# Minibinder variants against a bacterial CheW-like domain-containing protein

Target sequence: MSETTLDQLLARRSEAGQEIVNVDEKTVKLVIFEIGPQRFAFHGEHIREILAQADVFFVPGCPPSLEGVINVRGDIESVIRLHEMLHLPVDDSTSSPLILLGRGGGISSGIRVDRVVEVADVTQGSIQPPPVTLSEHMRPLVLGVLRFQEVPVTLLDLDRIFTDYARGLG

Starting binder sequence: SMFMFFNTLARLIRAVNEWMRQGGGGDPELERLIADLSDEIVRMMLEDPMFAEGLKAIYNPFPDALENFRGVYEDMMRRYRILRNQ

Modelled complex:
Amino acid sequence: MSETTLDQLLARRSEAGQEIVNVDEKTVKLVIFEIGPQRFAFHGEHIREILAQADVFFVPGCPPSLEGVINVRGDIESVIRLHEMLHLPVDDSTSSPLILLGRGGGISSGIRVDRVVEVADVTQGSIQPPPVTLSEHMRPLVLGVLRFQEVPVTLLDLDRIFTDYARGLG
Amino acid sequence: SMFMFFNTLARLIRAVNEWMRQGGGGDPELERLIADLSDEIVRMMLEDPMFAEGLKAIYNPFPDALENFRGVYEDMMRRYRILRNQ
Repeated sequence: MSETTLDQLLARRSEAGQEIVNVDEKTVKLVIFEIGPQRFAFHGEHIREILAQADVFFVPGCPPSLEGVINVRGDIESVIRLHEMLHLPVDDSTSSPLILLGRGGGISSGIRVDRVVEVADVTQGSIQPPPVTLSEHMRPLVLGVLRFQEVPVTLLDLDRIFTDYARGLG
Repeated sequence: SMFMFFNTLARLIRAVNEWMRQGGGGDPELERLIADLSDEIVRMMLEDPMFAEGLKAIYNPFPDALENFRGVYEDMMRRYRILRNQ
């Protein structure tokens, strides 16, 4: 009487279970937001906090892309607008209420957004490579694209955005 | 750039707040960071006086919320005024 067949069966079961789990568990957290009618995202690990109400202090001489500074519990954060970098129509709505506090490229800053759609886990396979039709200015800023609830979302590179702002390219 | 100036300043304020939270001593790495960031801010202000106006514009609305930062602020402004006259 041989027990070899049972051992082989248990080994196969373990391998099959492991493969299934790996396929089903590859997700990434995104913070999905809107600027105007367009939807964007950042990796959730780059967003430290979402602020709903903050007094932004304007500093004279700043470019339009640098809204000002805020006080967050005794610390100071800058707040930027992405409209010029992303070539979006300027909507001078100062009533846009939300700031995403982000960290990228060793830089911390707030980002003004119109609305947070959702903080969601999506499968990595649902994120497609940047389209070859991207404009030249967008190409370095985009990590990928996906559809979320049937709406296109552009996944942005926060490291590159903050680095470009530090160089004065924002 | 003004963005980089604000980022440097924010790092300095955060470091000073952490230094005070630890009791105001005993962390040589943090003290070195504070000194280095302060020096960088003064250097930037000497290169472009608009950064000095920016520093004042940030500090003046928040003097109570930036209480821990007051000594560093006053030292940087004093150093700036002295060095600018050279």

The site on this CheW-like protein is largely hydrophobic. It includes target strand residues V69, I76, I80 and I107, loop residues F57, V59 and L66, and helix residues Y165 and A166, with acidic D75 and E77 flanking I76. The 86-residue binder meets it with helix 1, helix 3, the following loop and helix 4.

Nothing here has been assayed: all structures and effects on binding are computed predictions. Each step makes one mutation in the reference, the best design so far, and is compared with it.

## 1. R14N

R14N is evaluated for its effect on binding, and the prediction is strongly unfavorable. Binder R14, on helix 1, lies against target D75 and forms a salt bridge with E77. Asparagine keeps the D75 contact but loses the bridge, and binder N7 comes away from target I107. A short, neutral side chain probably serves this acidic patch poorly. R14 stays.

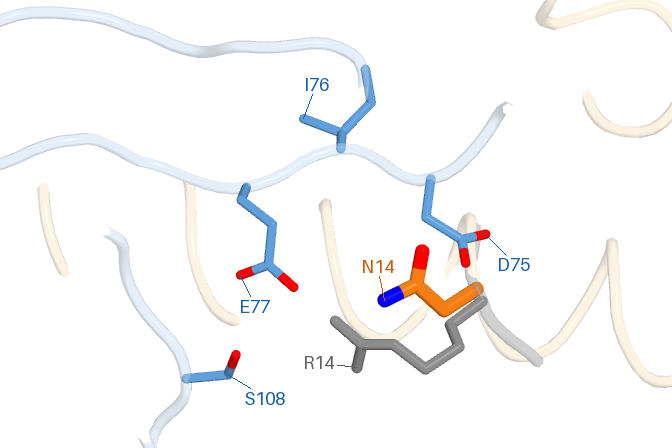
R14N near target D75, I76 and E77, with the old side chain in gray, the new one in orange and target residues in blue. Throughout, dashed lines are the polar contacts of just the one model drawn; the discussion ignores those that don't recur across predictions.

## 2. M50L

With M50L included, the binder is predicted to track the reference closely. Binder M50, on helix 3, only grazes target P60 and G61, while leucine settles against G61. Exchanging one hydrophobic side chain for another at so light a contact seems to matter little, and the mutation is not kept.

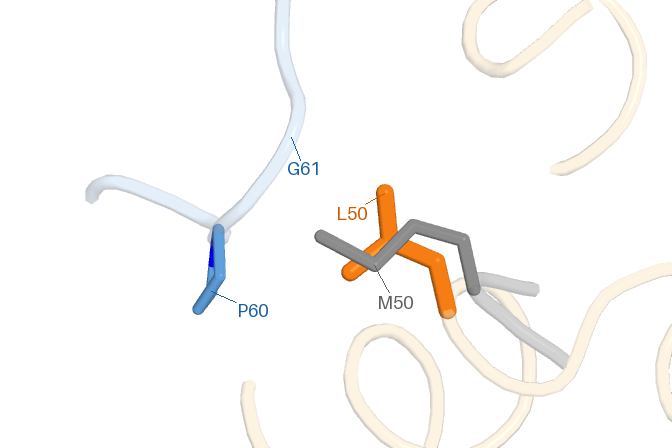
M50L beside target P60 and G61.

## 3. F3L

Given F3L, the variant is expected to fall short of the reference in binding. Binder F3, near the start of helix 1, sits among target I80, I107, S109, Y165 and A166. Leucine no longer reaches I80 or S109, although binder M4 picks up target I107. The smaller side chain likely underfills the pocket, and F3 is retained.

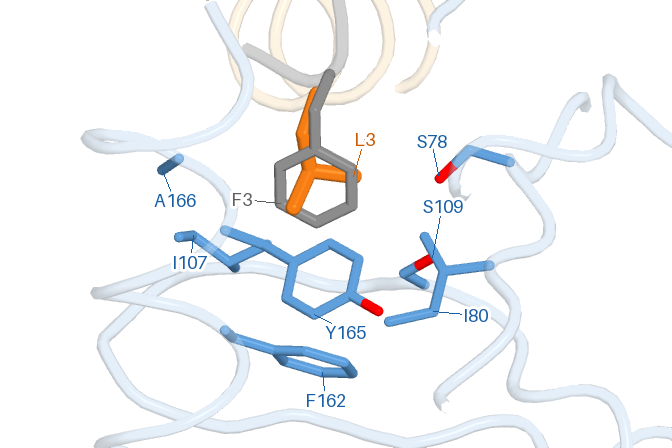
F3L among target I80, I107, S109, Y165 and A166.

## 4. I13Q

For I13Q, the computed effect on binding is strongly unfavorable. Binder I13, on helix 1, makes a hydrophobic contact with target I76. The glutamine variant cannot be placed reliably, so its contacts are unknown. One plausible cost is a polar amide set against a nonpolar side chain. The reference is unchanged.

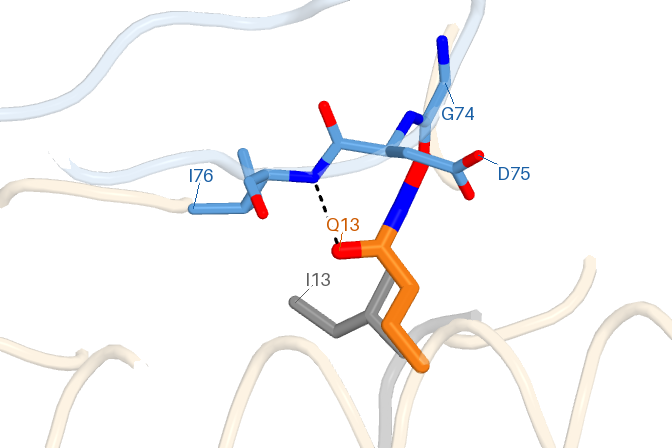
I13Q with target G74, D75 and I76.

## 5. G54A

As long as it carries G54A, the binder is predicted to outbind the reference. Binder position 54, in helix 3, only brushes target V59 with either residue, but binder I58 now rests against V59 too. Alanine favors a helix more than glycine does, so it may steady this segment and help seat its neighbor. The G54A variant becomes the reference.

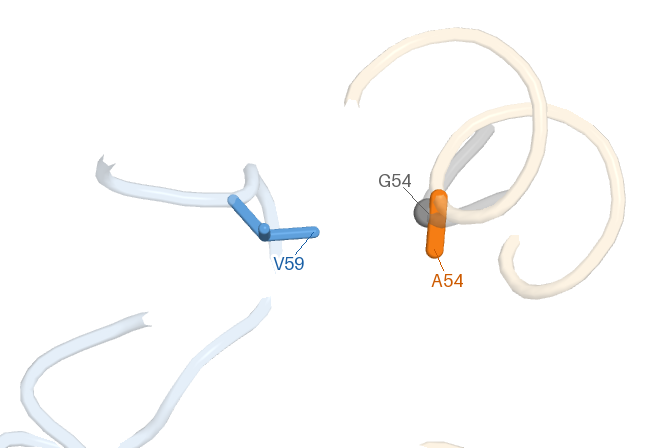
G54A next to target V59.

## 6. F6R

Given F6R, binding is expected to fall far below that of the reference. Binder F6, on helix 1, fits into a mostly nonpolar surface formed by target V59, C62, L66, V69 and S78. No dependable arrangement emerges for the arginine variant. Losing the ring and bringing a charge into this patch are both likely to be costly. F6 stays.

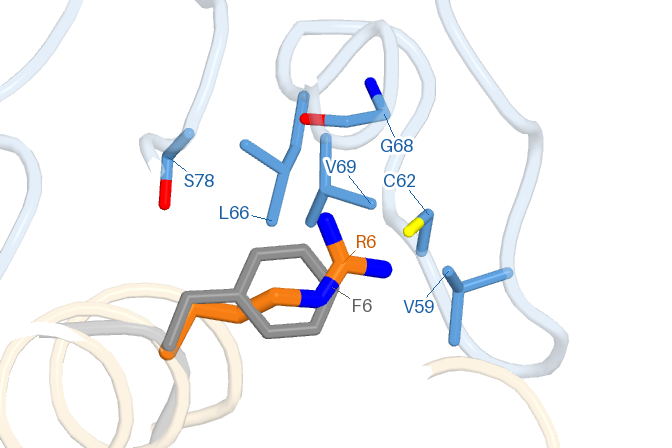
F6R among target V59, C62, L66, V69 and S78.

## 7. N7K

N7K is assessed for its effect on binding, and the modelled result is strongly unfavorable. In the current reference, binder N7 on helix 1 just skims target I107 and S108. Lysine forms hydrogen bonds to target S78 and the backbone of S108, so the contacts alone do not explain the drop. These bonds may fail to repay the cost of partly burying a charge. The mutation is discarded.

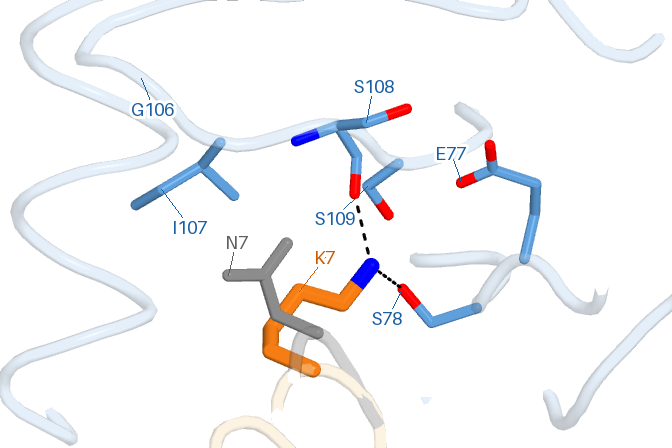
N7K near target S78, I107 and S108.

## 8. I13A

With I13A in place, the binder is predicted to underperform the reference. Alanine hardly reaches target I76, which the isoleucine on helix 1 covers, and binder I58 also loses its contact with I76. Together with I13Q, this suggests that position 13 needs bulk as well as nonpolar character. I13 is retained.

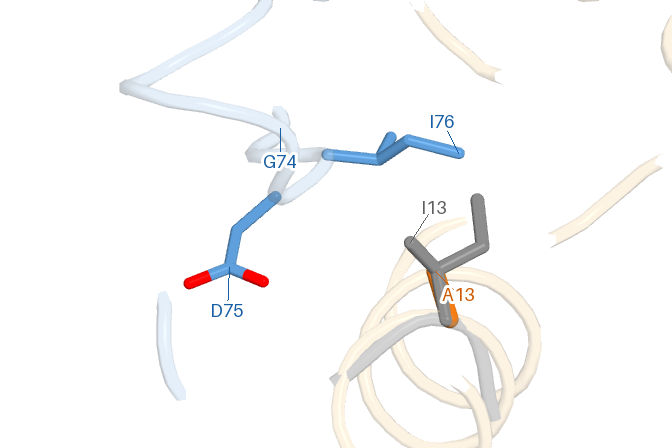
I13A with target G74, D75 and I76.

## 9. F3W

Given F3W, the variant is expected to bind far more weakly than the reference. Tryptophan keeps the partners of binder F3, which in this reference include target L66. It also reaches target F162 and forms a hydrogen bond to S78, while binder I58 loses target V59.

More contacts need not mean a better fit. The larger ring may crowd the pocket and shift the binder enough to disturb helix 3. F3 stays.

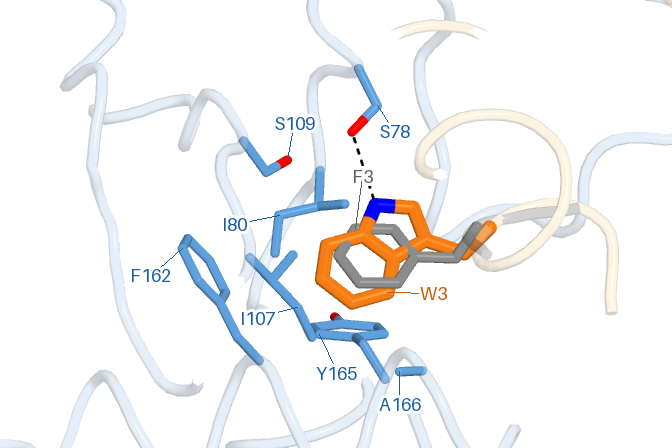
F3W among target S78, I80, I107, F162 and Y165.

## 10. N7M

The predicted effect of N7M on binding is unfavorable. Methionine lies against target I107, which binder N7 only grazes. Contact with target I76 shifts as well: binder L9 and A10 lose it, while binder F62 and L66 gain it. Both lysine and methionine fare poorly here, so a long side chain may be hard to accommodate whatever its charge. N7 is kept.

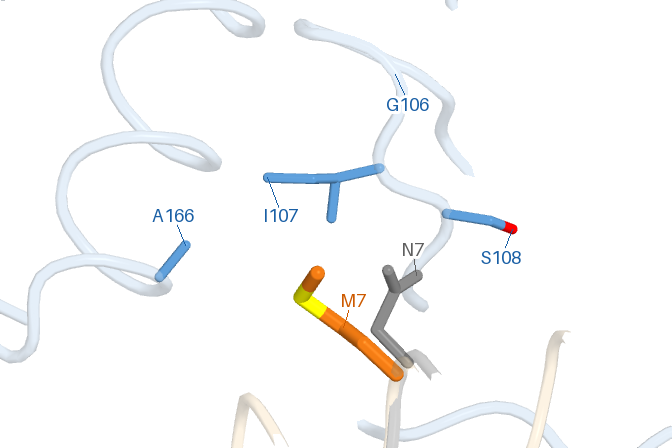
N7M near target I107, S108 and A166.

## 11. P61K

As long as P61K is included, the binder is expected to outbind the reference. Binder P61, at the end of helix 3, has no consistent target contact in this reference. Lysine lies against target F57, and binder A57 joins it there. Target I76 gains binder F62 and L66 as partners and loses binder L9, A10 and I58.

The gain could come from lysine's hydrocarbon stem meeting the aromatic ring, or from freeing the backbone of proline's constraints. P61K joins G54A in the new reference.

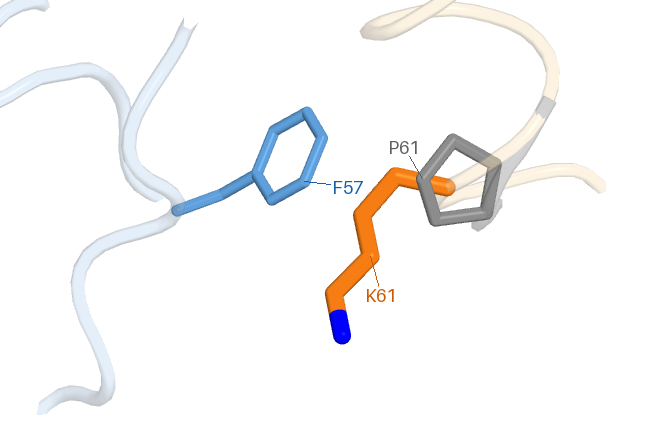
P61K beside target F57.

## 12. K61I

Given K61I, the variant is expected to roughly equal the reference in binding. Isoleucine meets target F57 as lysine does. Binder N7 gains a hydrogen bond to the target S108 backbone, and binder F62 reaches target V69 and I70. In exchange, binder F6 loses target G68 and binder A57 loses target F57. A positive charge appears unnecessary at position 61, but with no clear gain, K61 stays.

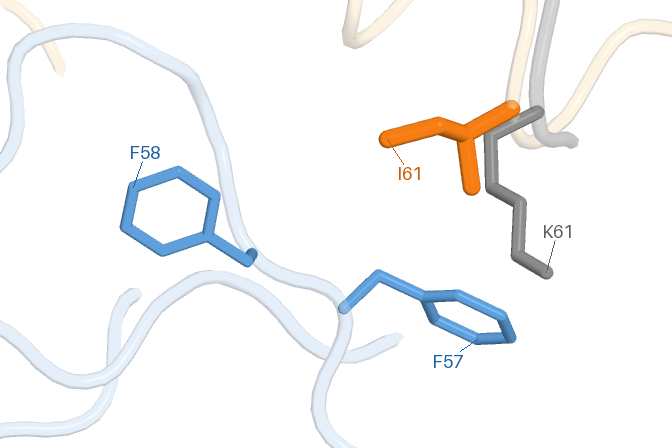
K61I beside target F57 and F58.

## 13. F62Y

F62Y is evaluated for its effect on binding, and the prediction is neutral. Binder F62, in the loop after helix 3, touches target F57, N71 and I76. Tyrosine keeps N71 and I76 but gives up F57, while binder N7 gains a hydrogen bond to the target S108 backbone. The site seems to tolerate the added hydroxyl, and the reference keeps F62.

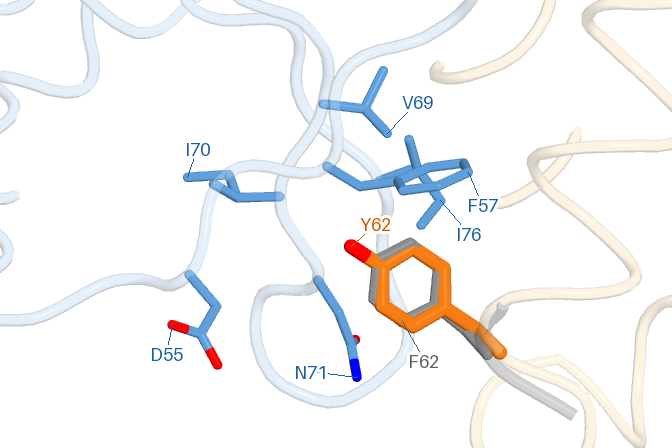
F62Y among target F57, N71 and I76.

## 14. K61G

With K61G included, predicted binding stays close to that of the reference. Glycine makes only slight contact with target F57, and binder A57 loses that ring, while binder F62 gains target V69 and I70. Since lysine, isoleucine and glycine perform alike, the gain in step 11 probably owes more to removing proline than to any new side chain. K61 remains.

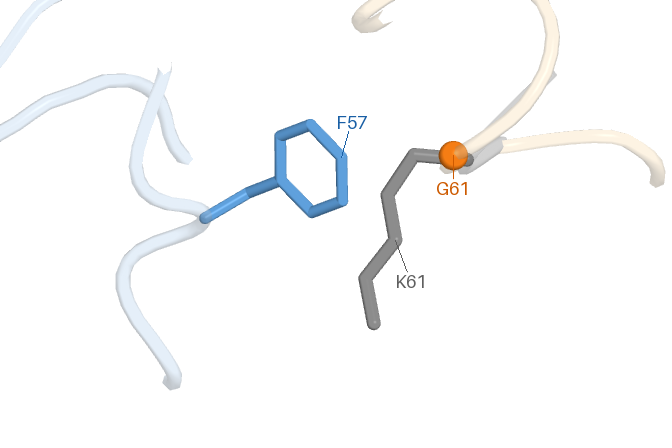
K61G next to target F57.

## 15. R14K

Given R14K, the variant is expected to match the reference in binding. Lysine keeps the helix 1 contact with target D75, but lacks the salt bridge to E77 and comes near the like charge of target R48. These contacts would suggest a penalty, yet none is evident. Set beside R14N, the result hints that a long, positive side chain near the acidic patch matters more than one particular bridge. R14 stays.

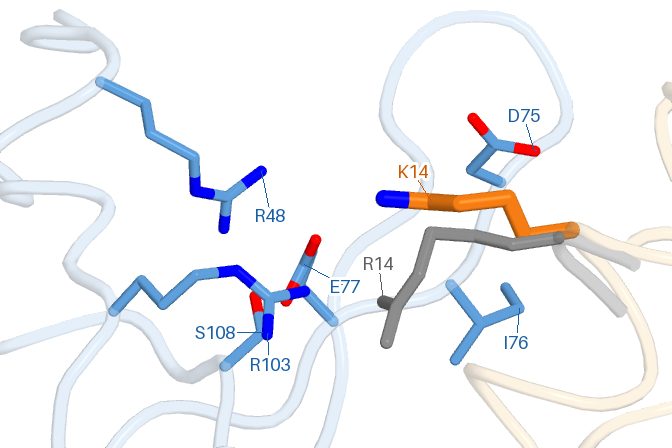
R14K near target R48, D75 and E77.

## 16. F3Q

For F3Q, the modelled effect on binding is strongly unfavorable. Of the target pocket around binder F3, glutamine contacts only Y165. The loss spreads along helix 1, as binder M4 leaves target A166 and binder F6 leaves target G68 and S78. A flexible, polar side chain apparently cannot anchor this end of the helix. The mutation is not kept.

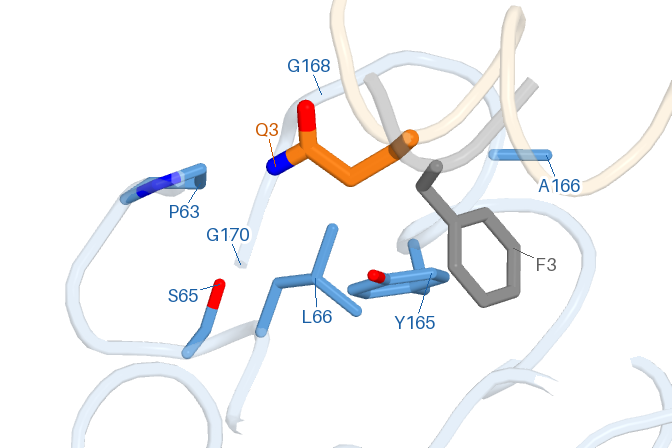
F3Q with target L66, Y165 and A166.

## 17. N17H

Carrying N17H, the binder is predicted to keep pace with the reference. Binder N17, on helix 1, forms hydrogen bonds to target D75 and the backbone of G74, and histidine keeps only the bond to D75. Binder F62 gains target V69 and binder A65 gains target G74, while binder L66 loses target I76. These changes may offset one another. N17 is retained.

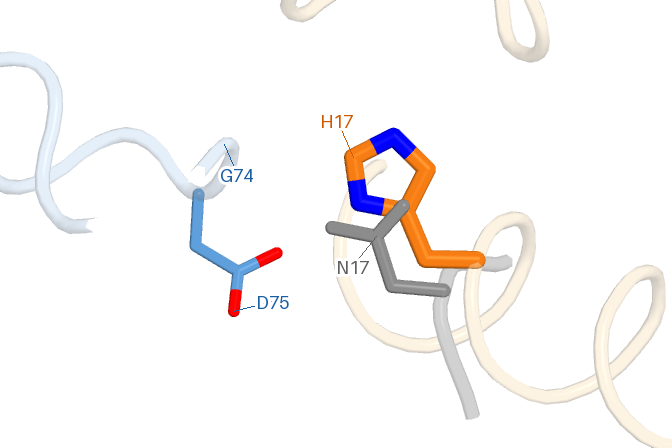
N17H beside target G74 and D75.

## The best design

The best design overall is the reference set in step 11, carrying G54A and P61K. It is predicted to bind far better than the starting design, and its interface is modelled with confidence.

Final binder sequence: SMFMFFNTLARLIRAVNEWMRQGGGGDPELERLIADLSDEIVRMMLEDPMFAEALKAIYNKFPDALENFRGVYEDMMRRYRILRNQ

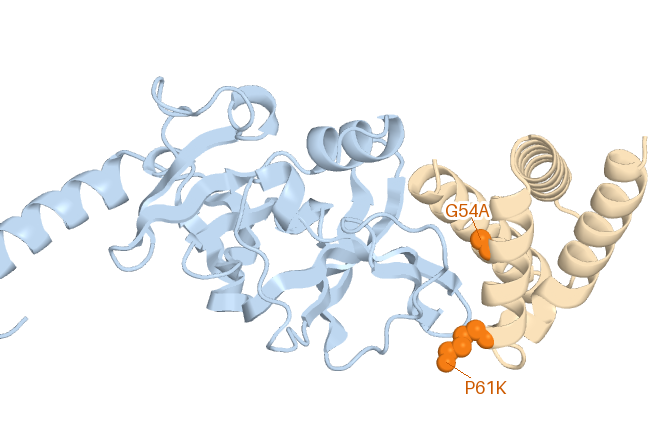
The whole final complex, with the target in pale blue, the binder in pale orange and the side chains that differ from the start as orange spheres.

## What this target wants from a binder

The predictions favor a well-fitted hydrophobic face on helix 1. Binder F3 fills the pocket around target I80, I107 and Y165, where phenylalanine does better than the smaller, larger and polar alternatives tried. Binder F6 covers the patch around target V59, L66 and V69, and binder I13 supplies nonpolar bulk against target I76. Further along, a long, positive side chain is favored at binder position 14, and either asparagine or histidine at 17 can hydrogen bond to target D75.

On helix 3, the predictions favor alanine over glycine at 54, and lysine, isoleucine or glycine over proline at 61, probably for the sake of the backbone. Nearby, binder I58 covers target V59 and V69. Binder position 62 accepts phenylalanine or tyrosine, and position 50 accepts methionine or leucine.

The changes to avoid, by these predictions, are polar or charged residues in place of the hydrophobic anchors at binder positions 3, 6 and 13, a change of size at 3, a small residue at 13, a short neutral one at 14, and long side chains at 7, even when they add contacts.